# Reshaping a minibinder for a DUF4404 protein

A glycine sits partway along one of the target's helices, leaving a gap among leucines and charged side chains. It belongs to a DUF4404 domain-containing protein from unclassified Deltaproteobacteria, and the sequence here may be just one domain of that protein.

Target sequence: MKKKHLHKTIKELRAELEKTQPADDHVRDHIQRLLLEIDMLSGEAEDIPLHRYQQFLERLKESLQHFEASHLPLTLAVGRVIDALSNMGI

The starting design was a minibinder of 84 residues: SMEELEAEDRQVTRNITGAQESKRELEREKRRVERESDPDSPEGQREIREAERDIRQLERIIRILRRQRRKIRREMREAARAAQ

Computed backbone of the complex, before any changes:
Amino acid sequence: MKKKHLHKTIKELRAELEKTQPADDHVRDHIQRLLLEIDMLSGEAEDIPLHRYQQFLERLKESLQHFEASHLPLTLAVGRVIDALSNMGI
Amino acid sequence: SMEELEAEDRQVTRNITGAQESKRELEREKRRVERESDPDSPEGQREIREAERDIRQLERIIRILRRQRRKIRREMREAARAAQ
């Protein structure tokens, strides 16, 4: 099921975010906001509104501007979540 | 501010370059596995598909970053025009 795959990719993203040592306060803030959104999405499995997924998608895209390109595991984890959202029609 | 926009442009450009370099490395690794593994090997085929997935993700990320850079550069042009 596409939602089950989404949750798997989100769990992987959470793990990479938690391992990341932020280079500055701006990167730290982006990581914390993503972690909060991940918690909200994980706790509302059945009736999460479409706009919540759309907001999460936009925050993922914004975060790519701030992550170091050499952090490939984090970058790929973000990409896999974006792909999973796309497969759901978001 | 123009100074903030220029910093954002430098950062996004660094990230595009880094993603392109990572993509080239994955392409080389995929070619190595294709060359060195048995075509019927489940392990080799899994490695190839994983590399293909990762390459696709980097291509998507590069597109996203390029759109962000186009937006930044458009804002820089508008700021420059307003200063005239």

Every structure and outcome here is a computer prediction, and none was measured at the bench.

The binder's second helix made most of the starting contacts. Its Gln57 and Ile61 lay against that glycine, target Gly79, while its Leu58, Ile64 and Leu65 met nearby leucines. Binder Asp54 and Arg60 formed salt bridges with target Arg80 and Asp83, respectively. From the first helix, Asn15 hydrogen-bonded to the target backbone at Leu64, Gln65 and Phe67.

A script chose the mutations, applying each set to the current lead, the best design up to that point.

## Glycine 18 to valine, isoleucine 72 to glutamine

This pair left the ranking about where it started. On the first helix, Val18 rested against target Ala69, which glycine had only grazed. On the second, Gln72 gave up a faint contact with target Gln65, and binder Arg60 also slipped off target Ile82. Neither mutation was kept.

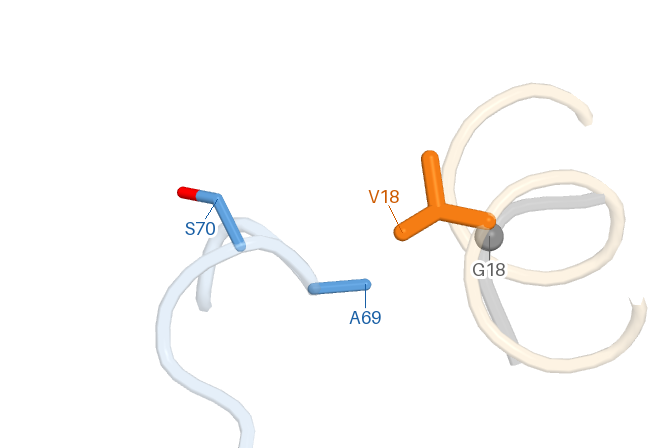
Glycine 18 to valine, with the old residue in gray, the new one in orange, and target Ala69 and Ser70 in blue. Only one of the repeated predictions is pictured each time, with dashes for its possible hydrogen bonds; some don't hold up in repeat predictions, and the text doesn't count them.

## Arginine 60 to lysine, isoleucine 61 to valine

With these two second-helix mutations, the design was expected to be a stronger binder. Lys60 preserved the salt bridge to target Asp83 without arginine's packing against Ile82 and Asp83. Val61 held on to target Leu64 and Thr75 but no longer reached Gly79, while binder Gln57 gained contact with target Leu76.

Smaller side chains may have let the helices settle together, though neither mutation can be credited alone. This became the current lead.

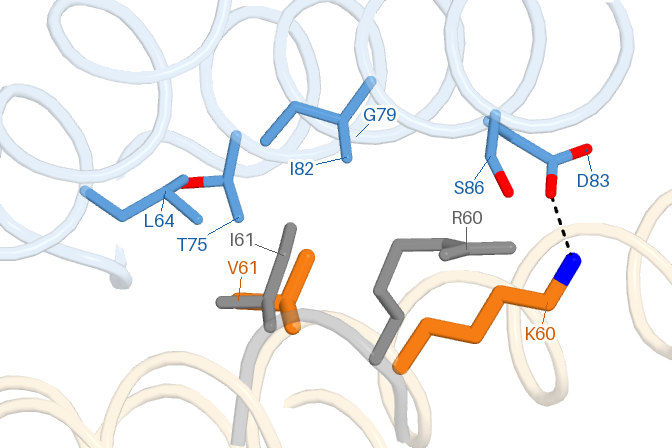
Arginine 60 to lysine and isoleucine 61 to valine, with target Leu64, Thr75, Gly79, Ile82 and Asp83.

## Leucine 26 to methionine, leucine 58 to phenylalanine

Replacing both leucines ranked far lower than the current lead. Met26, on the first helix, firmed up a marginal contact with target Leu72, and Phe58 added target Thr75 to Leu72 and Leu76. Binder Gln57, however, lost target Leu76 and Gly79 while gaining a hydrogen bond to the Arg80 backbone. The ring may have displaced its neighbor, but the methionine could share the blame.

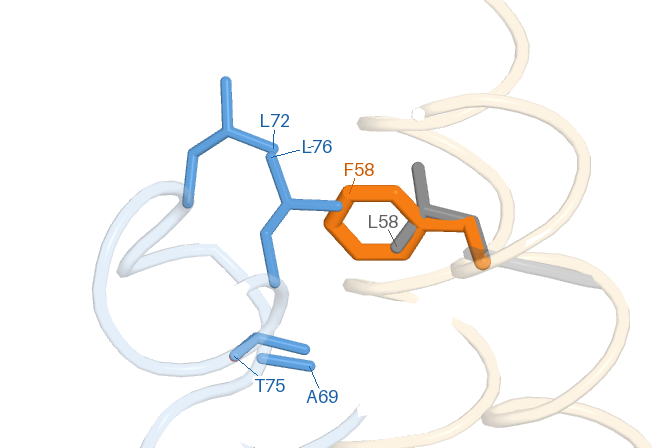
Leucine 58 to phenylalanine, facing target Ala69, Leu72, Thr75 and Leu76.

## Leucine 26 to tyrosine

The tyrosine design was expected to be a much weaker binder. Tyr26 pressed against target Leu72, which leucine had scarcely reached, and binder Ser22 now touched it too. These added contacts do not explain the drop, though the ring may be too bulky for this edge.

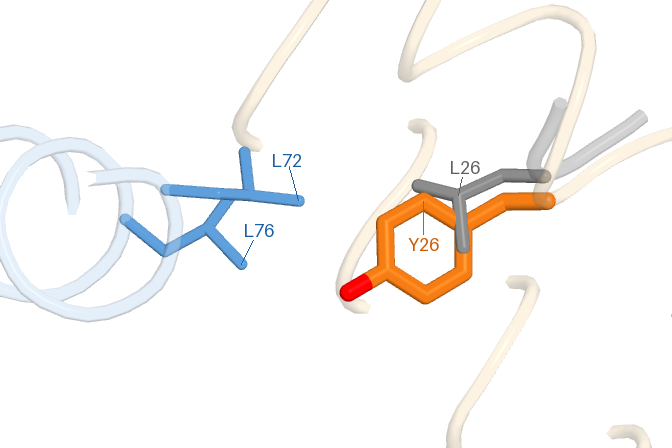
Leucine 26 to tyrosine, beside target Leu72 and Leu76.

## Glutamine 57 to isoleucine

Isoleucine here ranked higher and became the current lead. Like glutamine, it covered target Leu76, Gly79 and Arg80, and it also reached Asp83. On the first helix, Asn15 gained packing against target Ala69, and Ser22 against target Leu72. Glycine leaves a helix's backbone uncovered, and a branched, nonpolar side chain plausibly fills that hollow better than a flexible amide.

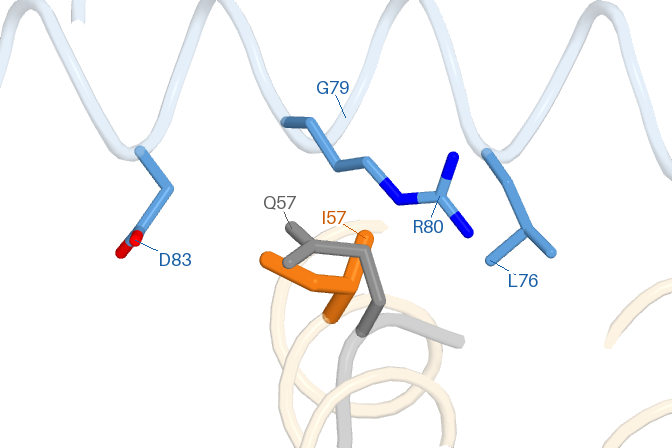
Glutamine 57 to isoleucine, with target Leu76, Gly79, Arg80 and Asp83.

## Asparagine 15 to leucine, isoleucine 57 to leucine

The double leucine design ranked far lower. It could not be placed reliably on the target, so its contacts are unknown. In the current lead, Asn15 bonded to the backbone of target Leu64, Gln65, Phe67 and Ala69, which a leucine side chain cannot do. That loss is a likely cause, although reshaping the residue over target Gly79 may also have mattered.

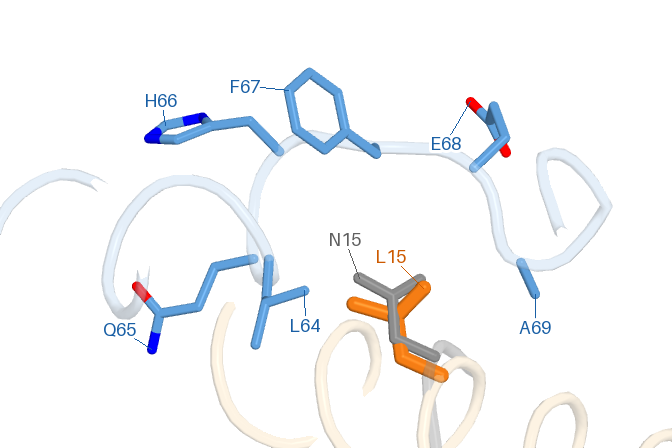
Asparagine 15 to leucine, alongside the target stretch from Leu64 to Ala69.

## Serine 22 to asparagine

Asparagine made little difference to the ranking. It kept serine's contact with target Leu72 and added a hydrogen bond to the Ala69 backbone. That bond may only have repaid the cost of taking an amide out of water. Ser22 stayed.

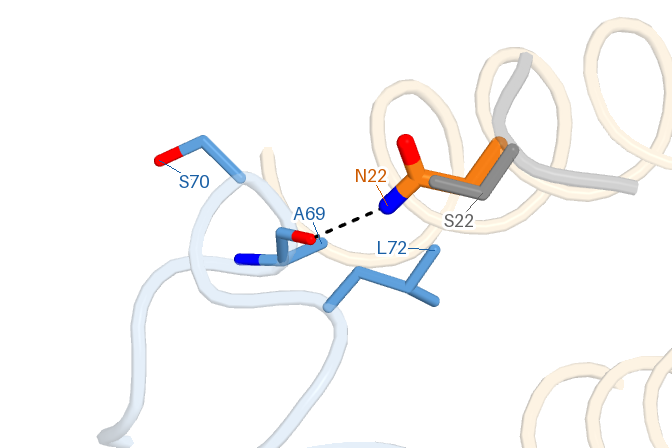
Serine 22 to asparagine, near target Ala69, Ser70 and Leu72.

## Glutamate 8 to serine

With serine, predicted binding was essentially unchanged. Glu8, early in the first helix, had only brushed target Gln65, and Ser8 made no lasting contact. There was apparently little to lose, and the current lead stood.

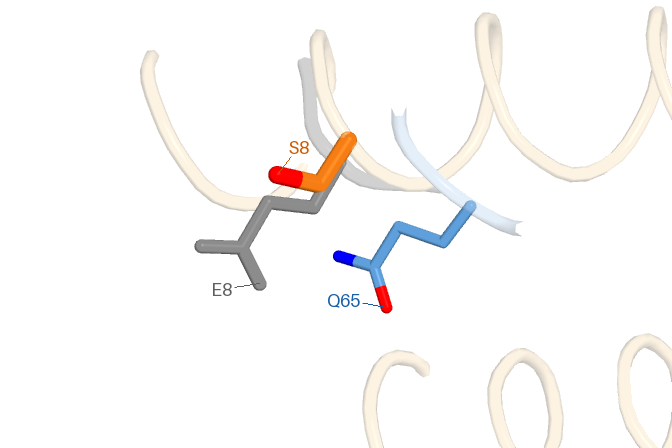
Glutamate 8 to serine, opposite target Gln65.

## Isoleucine 64 to phenylalanine, isoleucine 72 to methionine

Together, these were expected to make a much weaker binder. Phe64 retained target Lys61 and Leu64 but lost Ile82, and Met72 lost the slight touch on target Gln65. Elsewhere, binder Ile57 left target Leu76, Val61 left target Thr75, and Gln68 lost its bond to the target backbone. A ring wedged into the interface could explain such widespread loosening, though it was not tested alone.

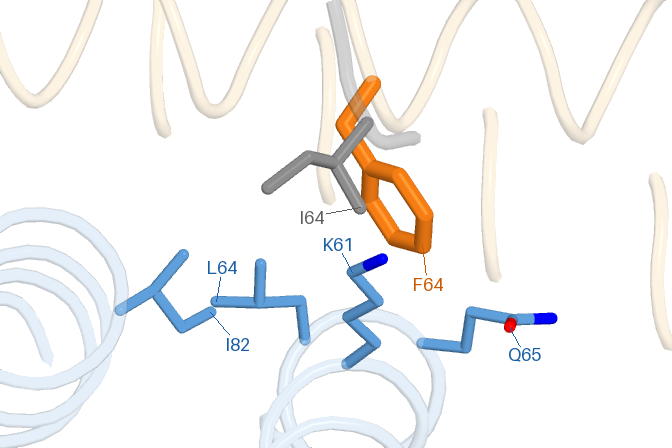
Isoleucine 64 to phenylalanine, among target Lys61, Leu64, Gln65 and Ile82.

## Glutamate 8 to leucine

Leucine ranked about level with the current lead and was not kept. It skimmed target His66 as well as Gln65, probably burying too little surface to benefit from being hydrophobic.

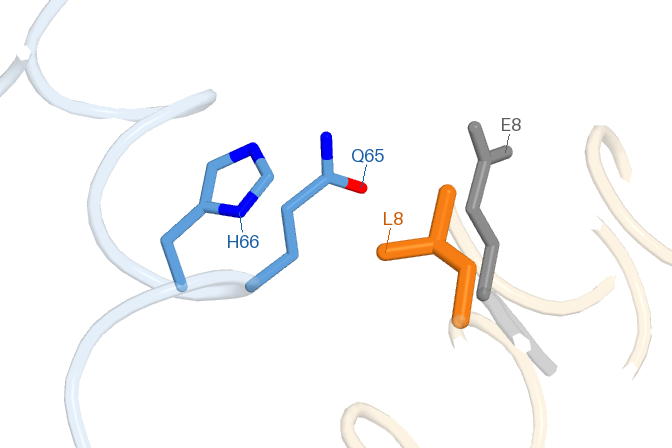
Glutamate 8 to leucine, near target Gln65 and His66.

## Glutamate 8 to threonine

Threonine also left the ranking much the same. Like glutamate, it hardly met target Gln65. Charged, polar and nonpolar residues had now fared alike, suggesting that this position lay outside the working interface. Glu8 remained.

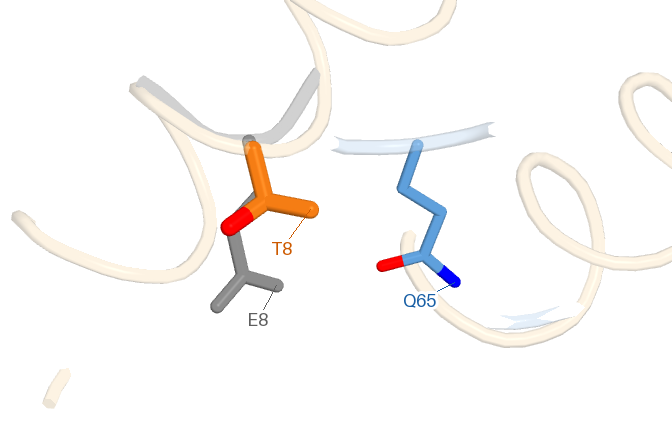
Glutamate 8 to threonine, with target Gln65.

## Glutamine 68 to aspartate

Aspartate at this second-helix position ranked lower. Gln68 had hydrogen-bonded to the backbone of target Lys61, whereas Asp68 bonded to target Gln65. Aspartate is shorter and cannot donate a hydrogen bond to a backbone carbonyl, and its new partner was apparently a poor substitute.

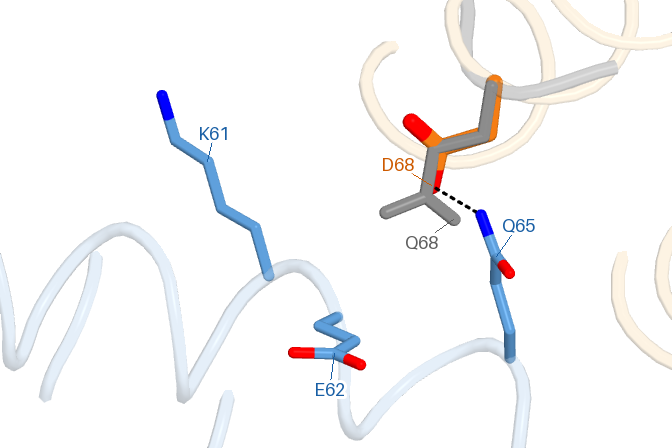
Glutamine 68 to aspartate, beside target Lys61, Glu62 and Gln65.

## Isoleucine 57 to glutamate, glutamine 68 to asparagine

This combination was expected to be a weaker binder. Glu57 still lay over target Leu76, Gly79 and Arg80 and bonded to the Arg80 backbone, but it brought a negative charge close to Asp83. Asn68 kept the backbone bond to target Lys61 and added a bond to Gln65, while binder Ser22 lost target Leu72. Charge repulsion is a plausible culprit, although the two mutations' effects cannot be separated.

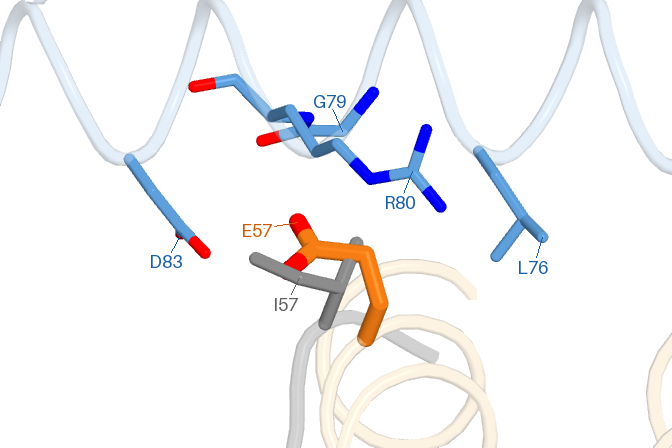
Isoleucine 57 to glutamate, facing target Leu76, Gly79, Arg80 and Asp83.

## Asparagine 15 to glutamine

The longer amide roughly tied with the current lead. Gln15 lay against target Gln65 and Ala69 and kept the backbone bond to Ala69, but lost those to Leu64, Gln65 and Phe67. Binder Ser22 also left target Leu72. Meanwhile, binder Gln11 picked up the target's Gln65 backbone, perhaps compensating. Asn15 was retained.

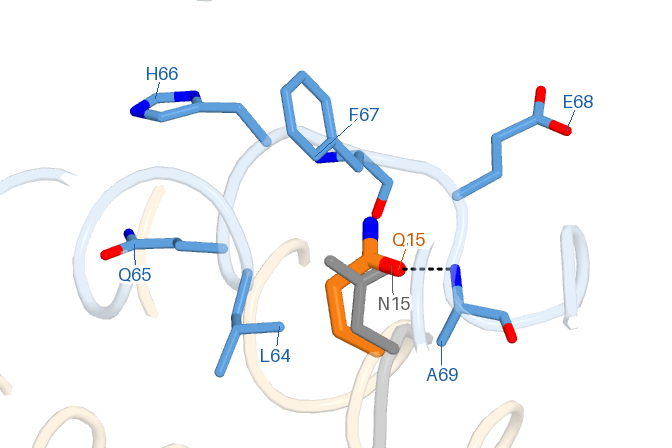
Asparagine 15 to glutamine, along target Leu64 through Ala69.

## Isoleucine 64 to methionine

Methionine alone sent the design far down the ranking. It touched target Lys61 and Ile82 but lost Leu64. Binder Val61 came away from target Thr75, although Leu26 gained target Leu72. Both replacements tried for Ile64 were hydrophobic and each missed part of its footprint, suggesting that isoleucine's compact, branched shape mattered.

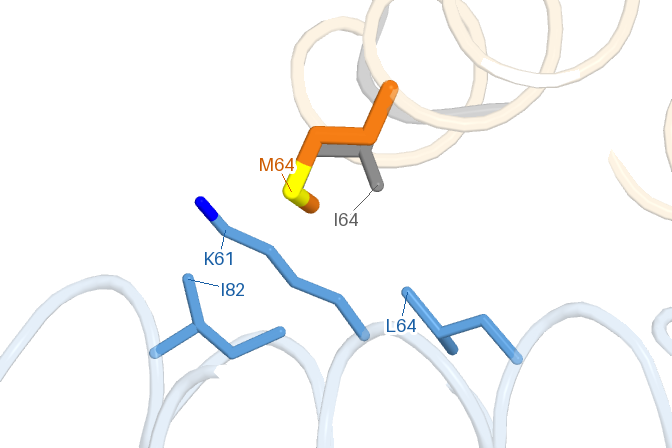
Isoleucine 64 to methionine, with target Lys61, Leu64 and Ile82.

## Serine 22 to isoleucine, glutamine 68 to threonine

A weaker binder was predicted for this pair. Ile22 met target Leu72 as serine had, while Thr68 exchanged the backbone bond to target Lys61 for packing against Gln65. Binder Leu58 and Val61 lost target Leu72 and Thr75, respectively. Threonine may have been too short to make the bond, or Ile22 may have crowded Leu58.

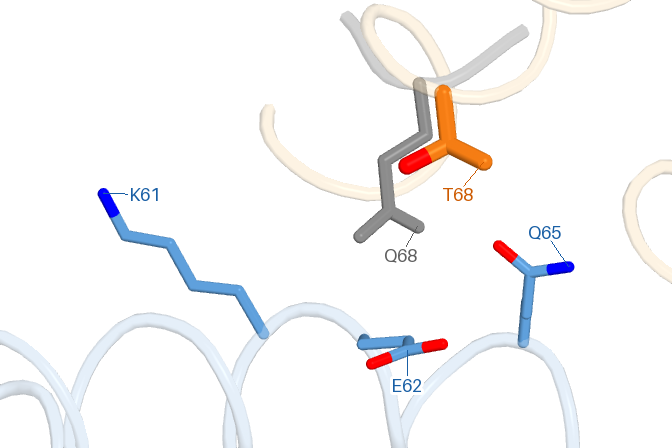
Glutamine 68 to threonine, near target Lys61, Glu62 and Gln65.

## Arginine 53 to glutamate

Reversing this charge on the second helix ranked higher, giving a new current lead. Arg53 had sat near another positive residue, target Arg80. Glu53 removed that pairing, and binder Arg56 formed a salt bridge with target Asp83. The glutamate was itself close to negative Asp83, so the gains presumably outweighed a new repulsion.

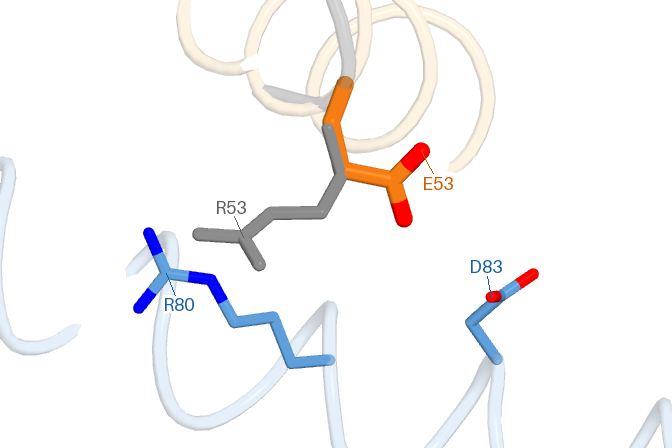
Arginine 53 to glutamate, with target Arg80 and Asp83.

## Leucine 65 to methionine

The methionine design was expected to bind about as well as the current lead. Met65 leaned on target Leu64 just as leucine had, although binder Val61 lost target Thr75. This position seemed more forgiving than neighboring Ile64, but the mutation was not kept.

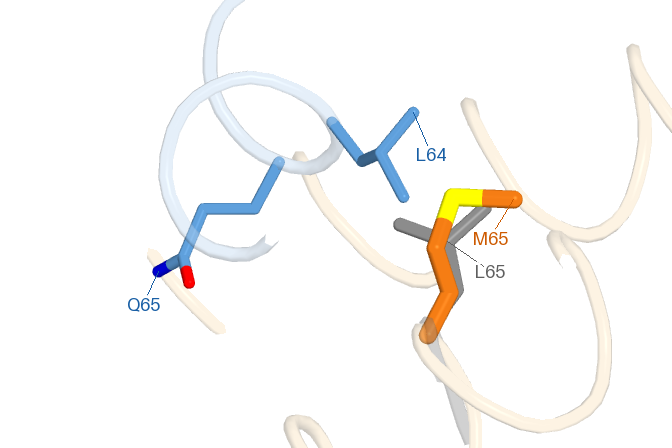
Leucine 65 to methionine, beside target Leu64 and Gln65.

## Alanine 79 to valine

Valine brought no real change in rank and was not adopted. Near the far end of the binder's second helix, neither side chain made sustained contact with the target.

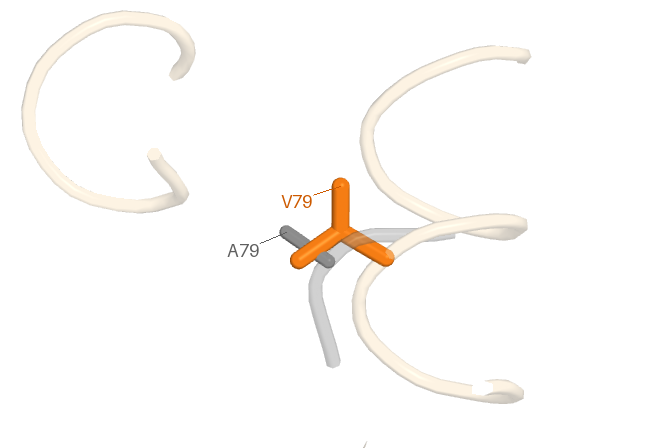
Alanine 79 to valine, with no target residue close enough to draw.

## The final design

The best design overall carried arginine 60 to lysine, isoleucine 61 to valine, glutamine 57 to isoleucine and arginine 53 to glutamate. It ranked far higher than the start, and its interface was predicted with confidence.

Final sequence: SMEELEAEDRQVTRNITGAQESKRELEREKRRVERESDPDSPEGQREIREAEEDIRILEKVIRILRRQRRKIRREMREAARAAQ

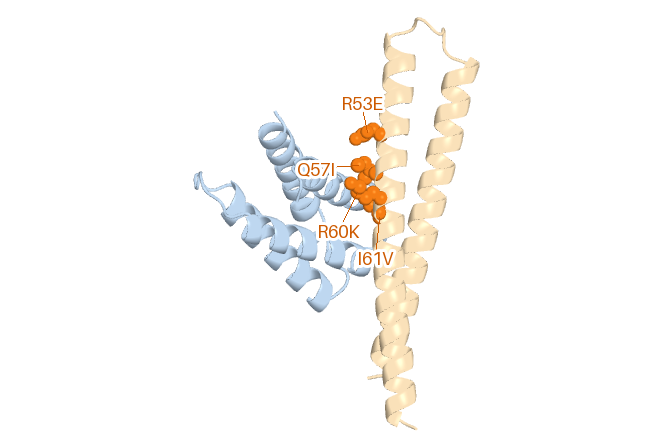
The whole final complex, with the target in pale blue, the binder in pale orange, and side chains that differ from the start as orange spheres.

## What this target wants from a binder

The predictions favor a stripe of compact, nonpolar side chains on the binder's second helix. Ile57 covers target Gly79, Leu58 meets target Leu72 and Leu76, and Val61, Ile64 and Leu65 gather around target Leu64. Position 64 looks especially sensitive to shape, whereas 65 accepts methionine.

Beside that stripe, they favor amides that reach the target's backbone: asparagine or glutamine at binder position 15, and glutamine at 68. They also favor complementary charges, with binder Asp54 opposite target Arg80, binder Arg56 and Lys60 opposite target Asp83, and glutamate rather than arginine at position 53.

On the binder, the clearest things to avoid are tyrosine at 26, methionine at 64 and aspartate at 68. Phenylalanine at 58 or 64, leucine at 15 and glutamate at 57 are also suspect, though each was tried only alongside another mutation. Outlying positions such as 8 and 79 offered no predicted gain, and extra contacts alone were no guarantee of a higher rank.